Client: The target is a histidine phosphatase family protein from Bacteroidota: MKTLIVARHAKSSWEFPQLNDEDRPLLNKGKKRTHKVIQALQDKDFTKPQLIISSHAVRAFETARMFASFLHYPENQIQISQTVYYGNKDHITDLFYSLDDDIECVMIVGHNPNILAFVNQFLTEPLDSLPTSGVVILELPIDKWTQLSESKAIKMMKIFPKETGKQPNA

The starting minibinder is: MSEEEQEEVLKRIIRNYMEILYLYHIQQNKGNKSREQIIEEIFEKIIEKMKNQGFSYKQILRVMIKALPEFYDFIEKVSQ

This is the structural model for those sequences.
């Protein structure tokens, strides 16, 4: 059994228009929404990650360190990947093939549209969206990371900043 | 935004970027460069990157100096 925890980075700032995209920091609103997602996770039973992978973008790394703090994961052990920033879903999937199979749970913090496309390859019914600060937890019936591209999740948990189960939209 | 508030945000950006670059470098490094060489390359890259984005050299240096204590605490934890 392997577990994927997939997060989209929190909402970032446009306050410094001269900054390159990869350097834009999180907004305070983005941090607050991420804390609400973390609060929702505190009540859930899920496998904790032994590896956190973040894109090299400042907003992704800041988001990853917020989750690392919650998970008691040393932030200086977060793995940095340019592929998570630049790559498509297949490039992102390829990152997992070299992982030690003793790793049972990996968290990845990335960017739309590619991080949503990455999640959707494991779902029979794809998600329409993955919001900023949104988290998806997938349980995959595989023993080896080399089996990742062929697998479908047997369980999915969504933790989004505005969880639909709380909204009166029926 | 005041100059003081702008520099605090810039400090946060530069601190995070120092840490990202350090992690990336040690994860790609094959043991051929000393820690001092890695840090020098990071500082050069940050200065060039921020100058190209229109920040003054004085402002970049001032903010980098303010970020150094947190950065060195970060890299001490990585080594042990």
């Amino acid at each position: 059994m392997k577990t994927l925890i997939v997060a989209r980075h929190a909402k970032s700032s446009w306050e410094f228009p001269q900054l390159n995209d990869e350097d834009r920091p999180l907004l305070n609103k983005g941090k607050k929404r991420t804390h609400k997602v973390i609060q929702a996770l505190q009540d859930k039973d899920f496998t904790k990650p032994q590896l956190i992978i973040s894109s090299h973008a400042v907003r992704a790394f800041e988001t990853a360190r917020m989750f690392a703090s919650f998970l008691h994961y040393p932030e200086n052990q977060i793995q940095i990947s340019q592929t998570v920033y630049y790559g498509n879903k297949d490039h992102i999937t390829d990152l997992f093939y070299s992982l030690d199979d003793d790793i049972e749970c990996v968290m990845i913090v990335g960017h739309n549209p590619n991080i949503l496309a990455f999640v959707n390859q494991f779902l029979t019914e794809p998600l329409d969206s993955l919001p900023t600060s949104g988290v998806v937890i997938l349980e995959l019936p595989i023993d080896k990371w080399t089996q990742l591209s062929e697998s479908k999740a047997i369980k999915m948990m969504k933790i989004f900043p505005k969880e639909t189960g709380k909204q009166p939209n029926a | 935004m005041s100059e003081e508030e702008q520099e605090e945000v810039l400090k946060r950006i530069i601190r995070n970027y120092m840490e990202i670059l350090y992690l990336y470098h040690i994860q790609q490094n094959k043991g051929n460069k000393s820690r001092e060489q890695i840090i020098e390359e990071i500082f050069e890259k940050i200065i060039e990157k921020m100058k190209n984005q229109g920040f003054s050299y004085k402002q970049i240096l001032r903010v980098m100096i303010k970020a150094l204590p947190e950065f060195y605490d970060f890299i001490e934890k990585v080594s042990q």

Consultant: Every structure and binding outcome here is a model's prediction, not a measurement.

Client: What does I20E do to the binder?

Consultant: It ranks far lower. I20, on binder helix 1, nestles against the target's H56, V58, F61 and I80, whereas the mutant has no reliable predicted pose. Burying a charge in this largely hydrophobic patch is probably too costly.

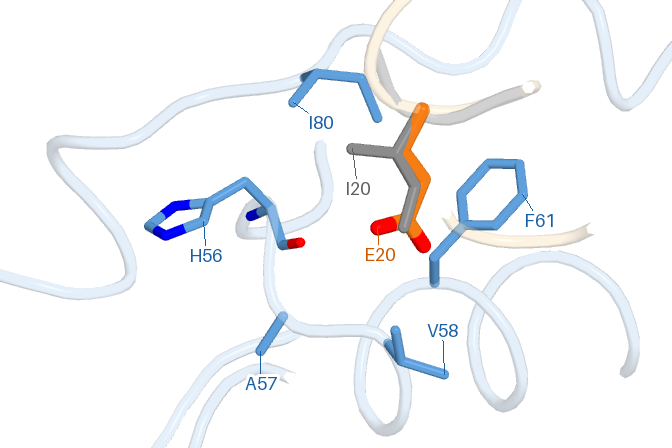
I20E, overlaid on the earlier pose near target H56, V58, F61 and I80, with the old side chain gray, the new orange and target residues blue. Here and below, any dashes link polar atoms that lie close in one sampled model; the description keeps to bonds found in a majority of the models.

Client: How about M1R?

Consultant: The rank is about the same. At the binder's flexible tip, arginine keeps methionine's contact with target F16 and adds a salt bridge to E15. Such an exposed ion pair may be worth little.

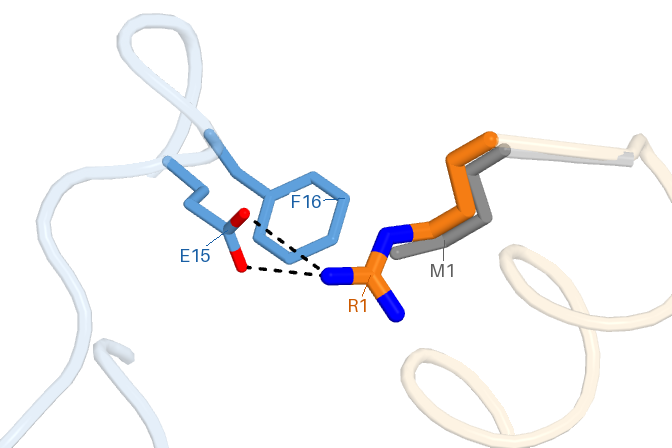
M1R beside target E15 and F16.

Client: And Q27H?

Consultant: That mutant is inferior by the score. Q27, on helix 1, hydrogen-bonds to the backbone of target I78 and I80. Histidine still touches target Q79 but loses those bonds, suggesting its ring cannot match the reach and geometry of glutamine's amide.

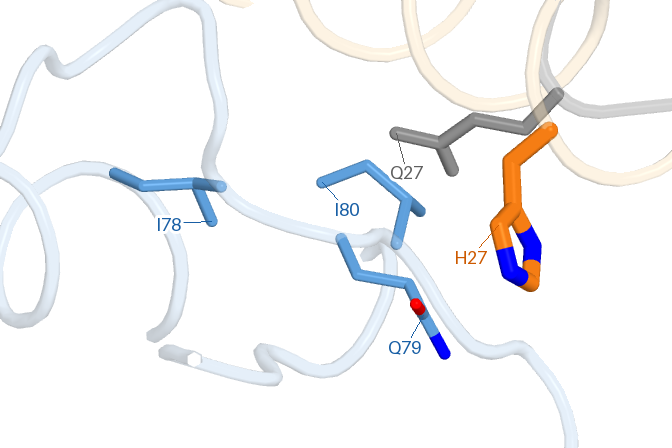
Q27H with target I78, Q79 and I80.

Client: What happens with I13L?

Consultant: The score hardly moves. This helix 1 side chain trades target P25 for L19, D23 and V58, so one hydrophobic fit seems as good as the other.

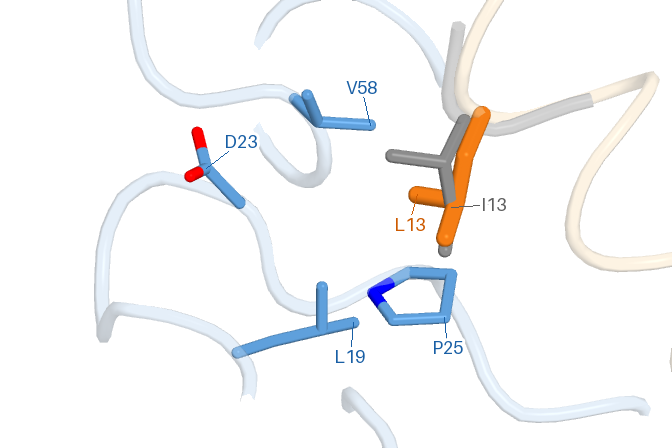
I13L among target L19, D23, P25 and V58.

Client: What about E19M+I20L?

Consultant: By the model, it is less likely to bind. Methionine keeps helix 1 against target F61 and removes a possible repulsion from E75, but gives up the salt bridge to R65. Leucine meets the same target residues as isoleucine. Either the lost ion pair or the altered shape could be responsible.

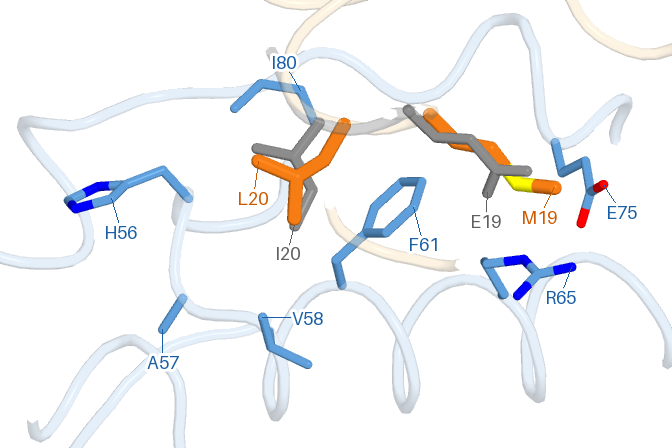
E19M+I20L facing target H56, V58, F61, R65, E75 and I80.

Client: How does Q53R+F55Y fare?

Consultant: It ranks higher and becomes the parent sequence. On helix 2, Q53's hydrogen bond to target D23 becomes a salt bridge, though its bond to the N20 backbone goes, as does binder K49's bridge to D23. In the following loop, tyrosine's hydroxyl allows a hydrogen bond to target Q18. Binder Y17 also gains one to the target's E22 backbone. These polar pairings may suit this polar region, but neither substitution can be credited alone.

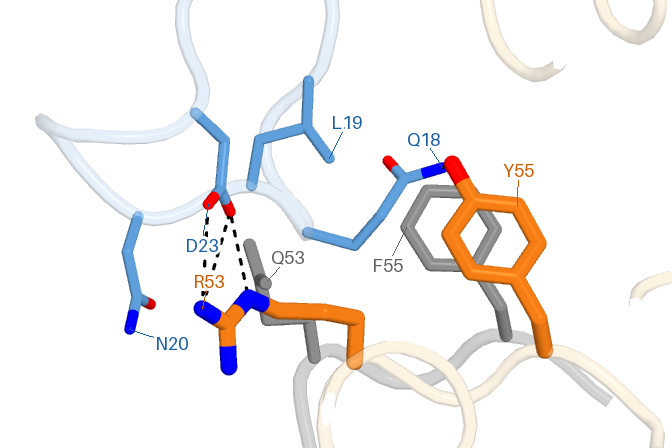
Q53R+F55Y with target Q18, L19, N20 and D23.

Client: What comes of R15L+Q27M?

Consultant: The mutant is far inferior by the score. Leucine removes a helix 1 positive charge near target R65 but makes no lasting contact. Methionine touches target Q79 yet cannot hydrogen-bond to the I78 and I80 backbone, and binder N16 and Y55 lose hydrogen bonds too. Given Q27H, I suspect position 27, though R15L may contribute.

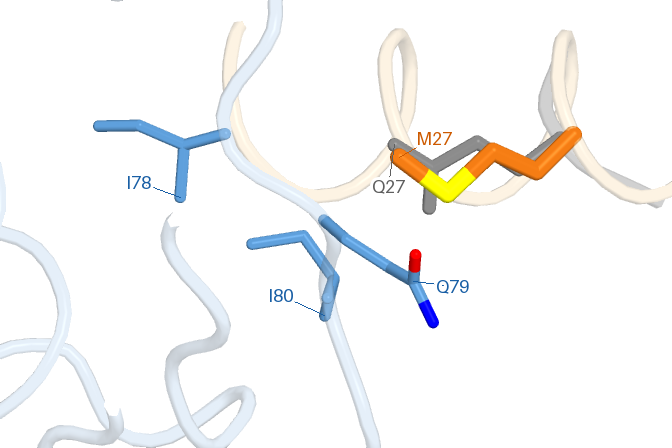
Q27M with target I78, Q79 and I80.

Client: And Y17N+R53S?

Consultant: It ranks level with the parent sequence. On helix 1, asparagine keeps a hydrogen bond to target D23 but loses tyrosine's backbone bonds and V58 contact. Serine touches target L19 and drops the D23 salt bridge, which binder K49 takes over, perhaps in compensation.

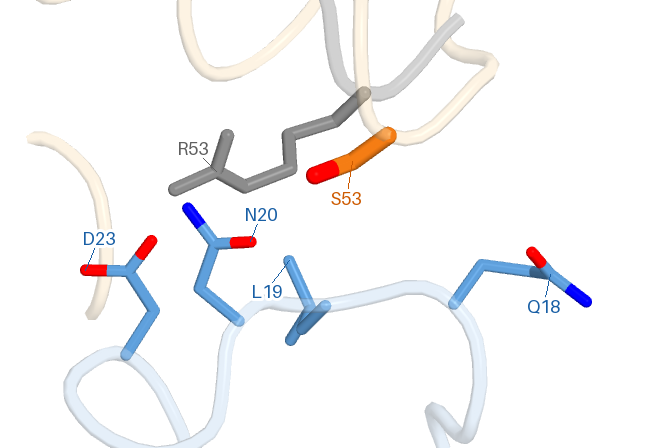
R53S near target Q18, L19, N20 and D23.

Client: What does F74Y+V78L do?

Consultant: It ranks lower. Both sit on helix 3. Leucine meets target N76 more fully than valine, but tyrosine loses contact with E75, and the backbone hydrogen bonds from binder positions 74 and 77 to N76 disappear. The added bulk may nudge the helix out of place.

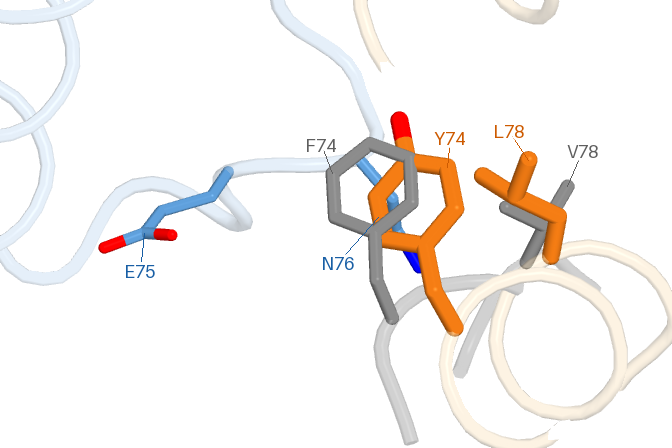
F74Y+V78L beside target E75 and N76.

Client: How about N16A?

Consultant: Predicted binding is essentially unchanged. On helix 1, alanine keeps the contact with target V58 and gives up the hydrogen bond to E62, so that bond appears dispensable.

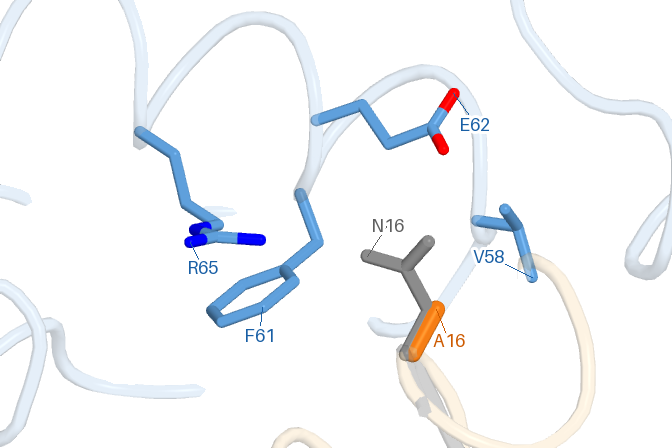
N16A facing target V58, F61, E62 and R65.

Client: What about L23I+R53M?

Consultant: The model finds it much less likely to bind. On helix 1, isoleucine retains target F61, N76 and I80 but loses I78. Methionine lies along target L19, N20 and D23 without a salt bridge, and binder Y17 loses its backbone bonds. Since the mutant carrying R53S tolerates losing that bridge, isoleucine's branching near the backbone is a plausible but unproven cause.

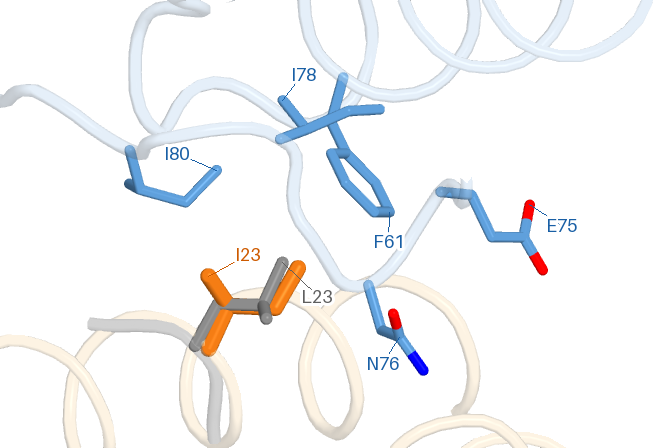
L23I among target F61, E75, N76, I78 and I80.

Client: What happens with Y17R?

Consultant: It is superior by the score and becomes the parent sequence. Tyrosine hydrogen-bonds to target D23 and the nearby backbone. Arginine instead forms a salt bridge with D23 and bonds to the backbone of both E22 and H56. Binder K49 regains its bridge to D23 while R53 loses its own. A long, positive side chain seems well suited to this acidic spot, linking separate stretches of the target.

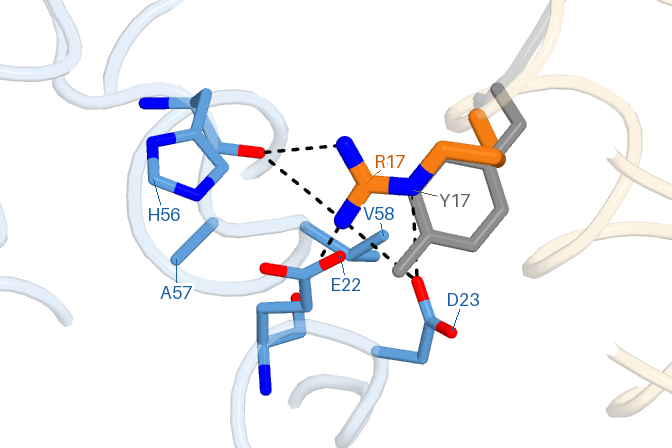
Y17R with target E22, D23, H56, A57 and V58.

Client: And L23F+K49Y?

Consultant: This one ranks far below the parent sequence. Phenylalanine adds target E75 to leucine's contacts, but binder I20 loses H56 and I80, as if the ring wedges the surfaces apart. On helix 2, tyrosine replaces the salt bridges to target E22 and D23 with a hydrogen bond to D23. Either substitution could hurt.

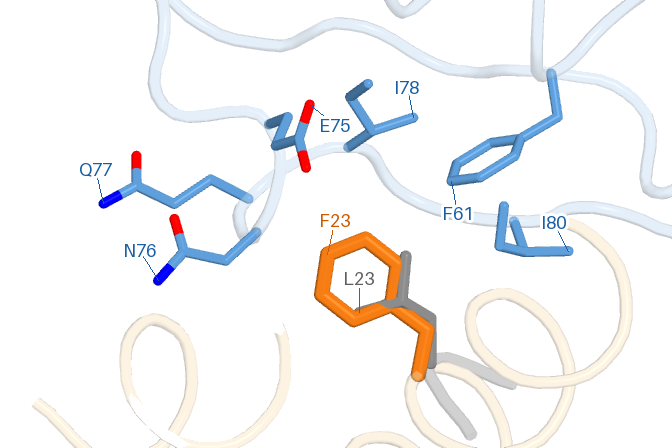
L23F near target F61, E75, N76 and I80.

Client: What does V9I change?

Consultant: The rank stays much the same. Both side chains reach from helix 1 to target F16 and P25, so the extra carbon finds no new partner.

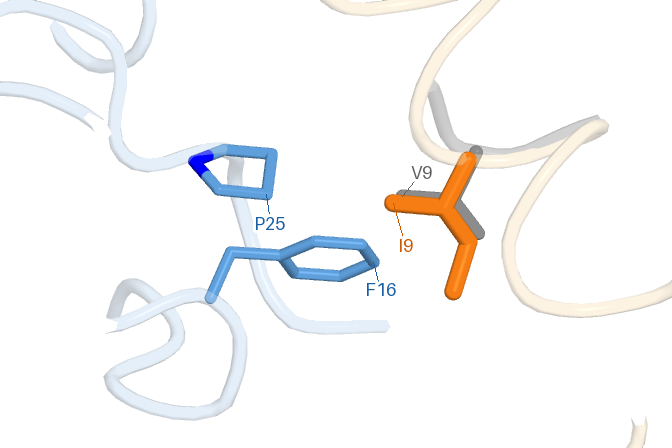
V9I against target F16 and P25.

Client: How does K11V+N16A fare?

Consultant: By the model, it is about as likely to bind. Position 11, on helix 1, has no persistent target contact either way. Alanine keeps target V58 while losing F61, E62 and a hydrogen bond to R65, and binder R12 loses its salt bridge to E62. Again, asparagine seems optional.

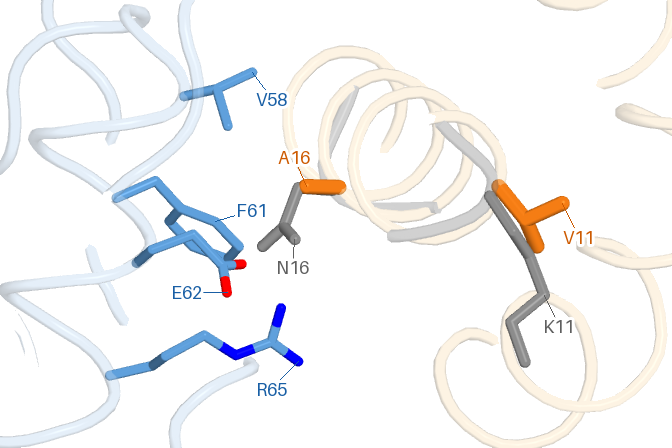
K11V+N16A, with target V58, F61, E62 and R65.

Client: What about I13N+N16G?

Consultant: It is inferior by the score. Asparagine gains a hydrogen bond to the target's D23 backbone but loses isoleucine's contact with L19. Glycine leaves V58 and only grazes F61 and E62. Reduced hydrophobic contact, or glycine's tendency to loosen a helix, could explain the drop.

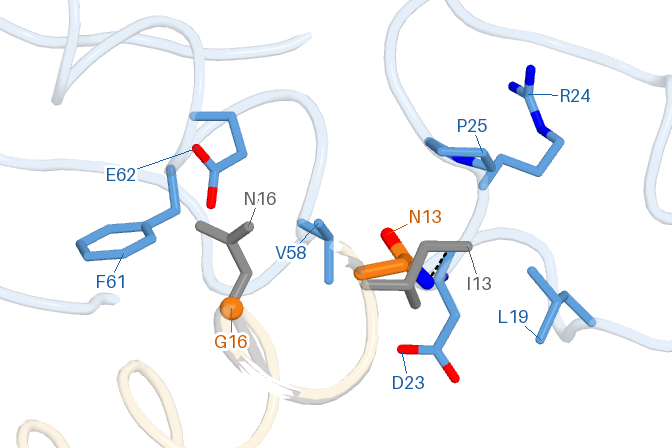
I13N+N16G near target L19, D23, P25, V58, F61 and E62.

Client: Which design is best overall?

Consultant: The one carrying Y17R+Q53R+F55Y, which ranks far above the start and has a confidently predicted interface: MSEEEQEEVLKRIIRNRMEILYLYHIQQNKGNKSREQIIEEIFEKIIEKMKNRGYSYKQILRVMIKALPEFYDFIEKVSQ

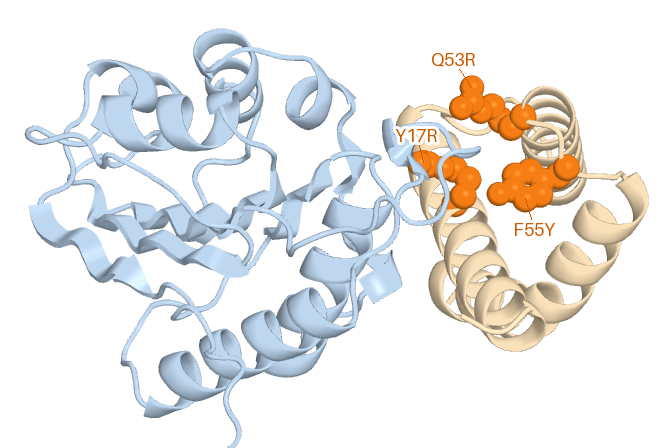
The final complex, target pale blue and binder pale orange, with side chains that differ from the start as orange spheres.

Client: So what does this target want from a binder?

Consultant: The predictions favor an interface carried by helix 1. Binder I20 and L23 supply aliphatic side chains for the target's F61 and I80 patch, Q27 offers an amide to the I78 and I80 backbone, and E19 pairs with R65. Near the target's acidic E22 and D23, they favor positive charge, most clearly arginine at binder position 17, with K49 alongside. R53 and Y55 help as a pair, ending up against target Q18 to N20. Binder positions 1, 9, 11 and 16 tolerate some change, and 13 accepts isoleucine or leucine.

The predictions argue against a negative charge at binder position 20 and against losing the hydrogen bonds at 27. On the weaker evidence of paired substitutions, they also disfavor reshaping L23, enlarging positions 74 and 78, and combining a polar residue at 13 with glycine at 16.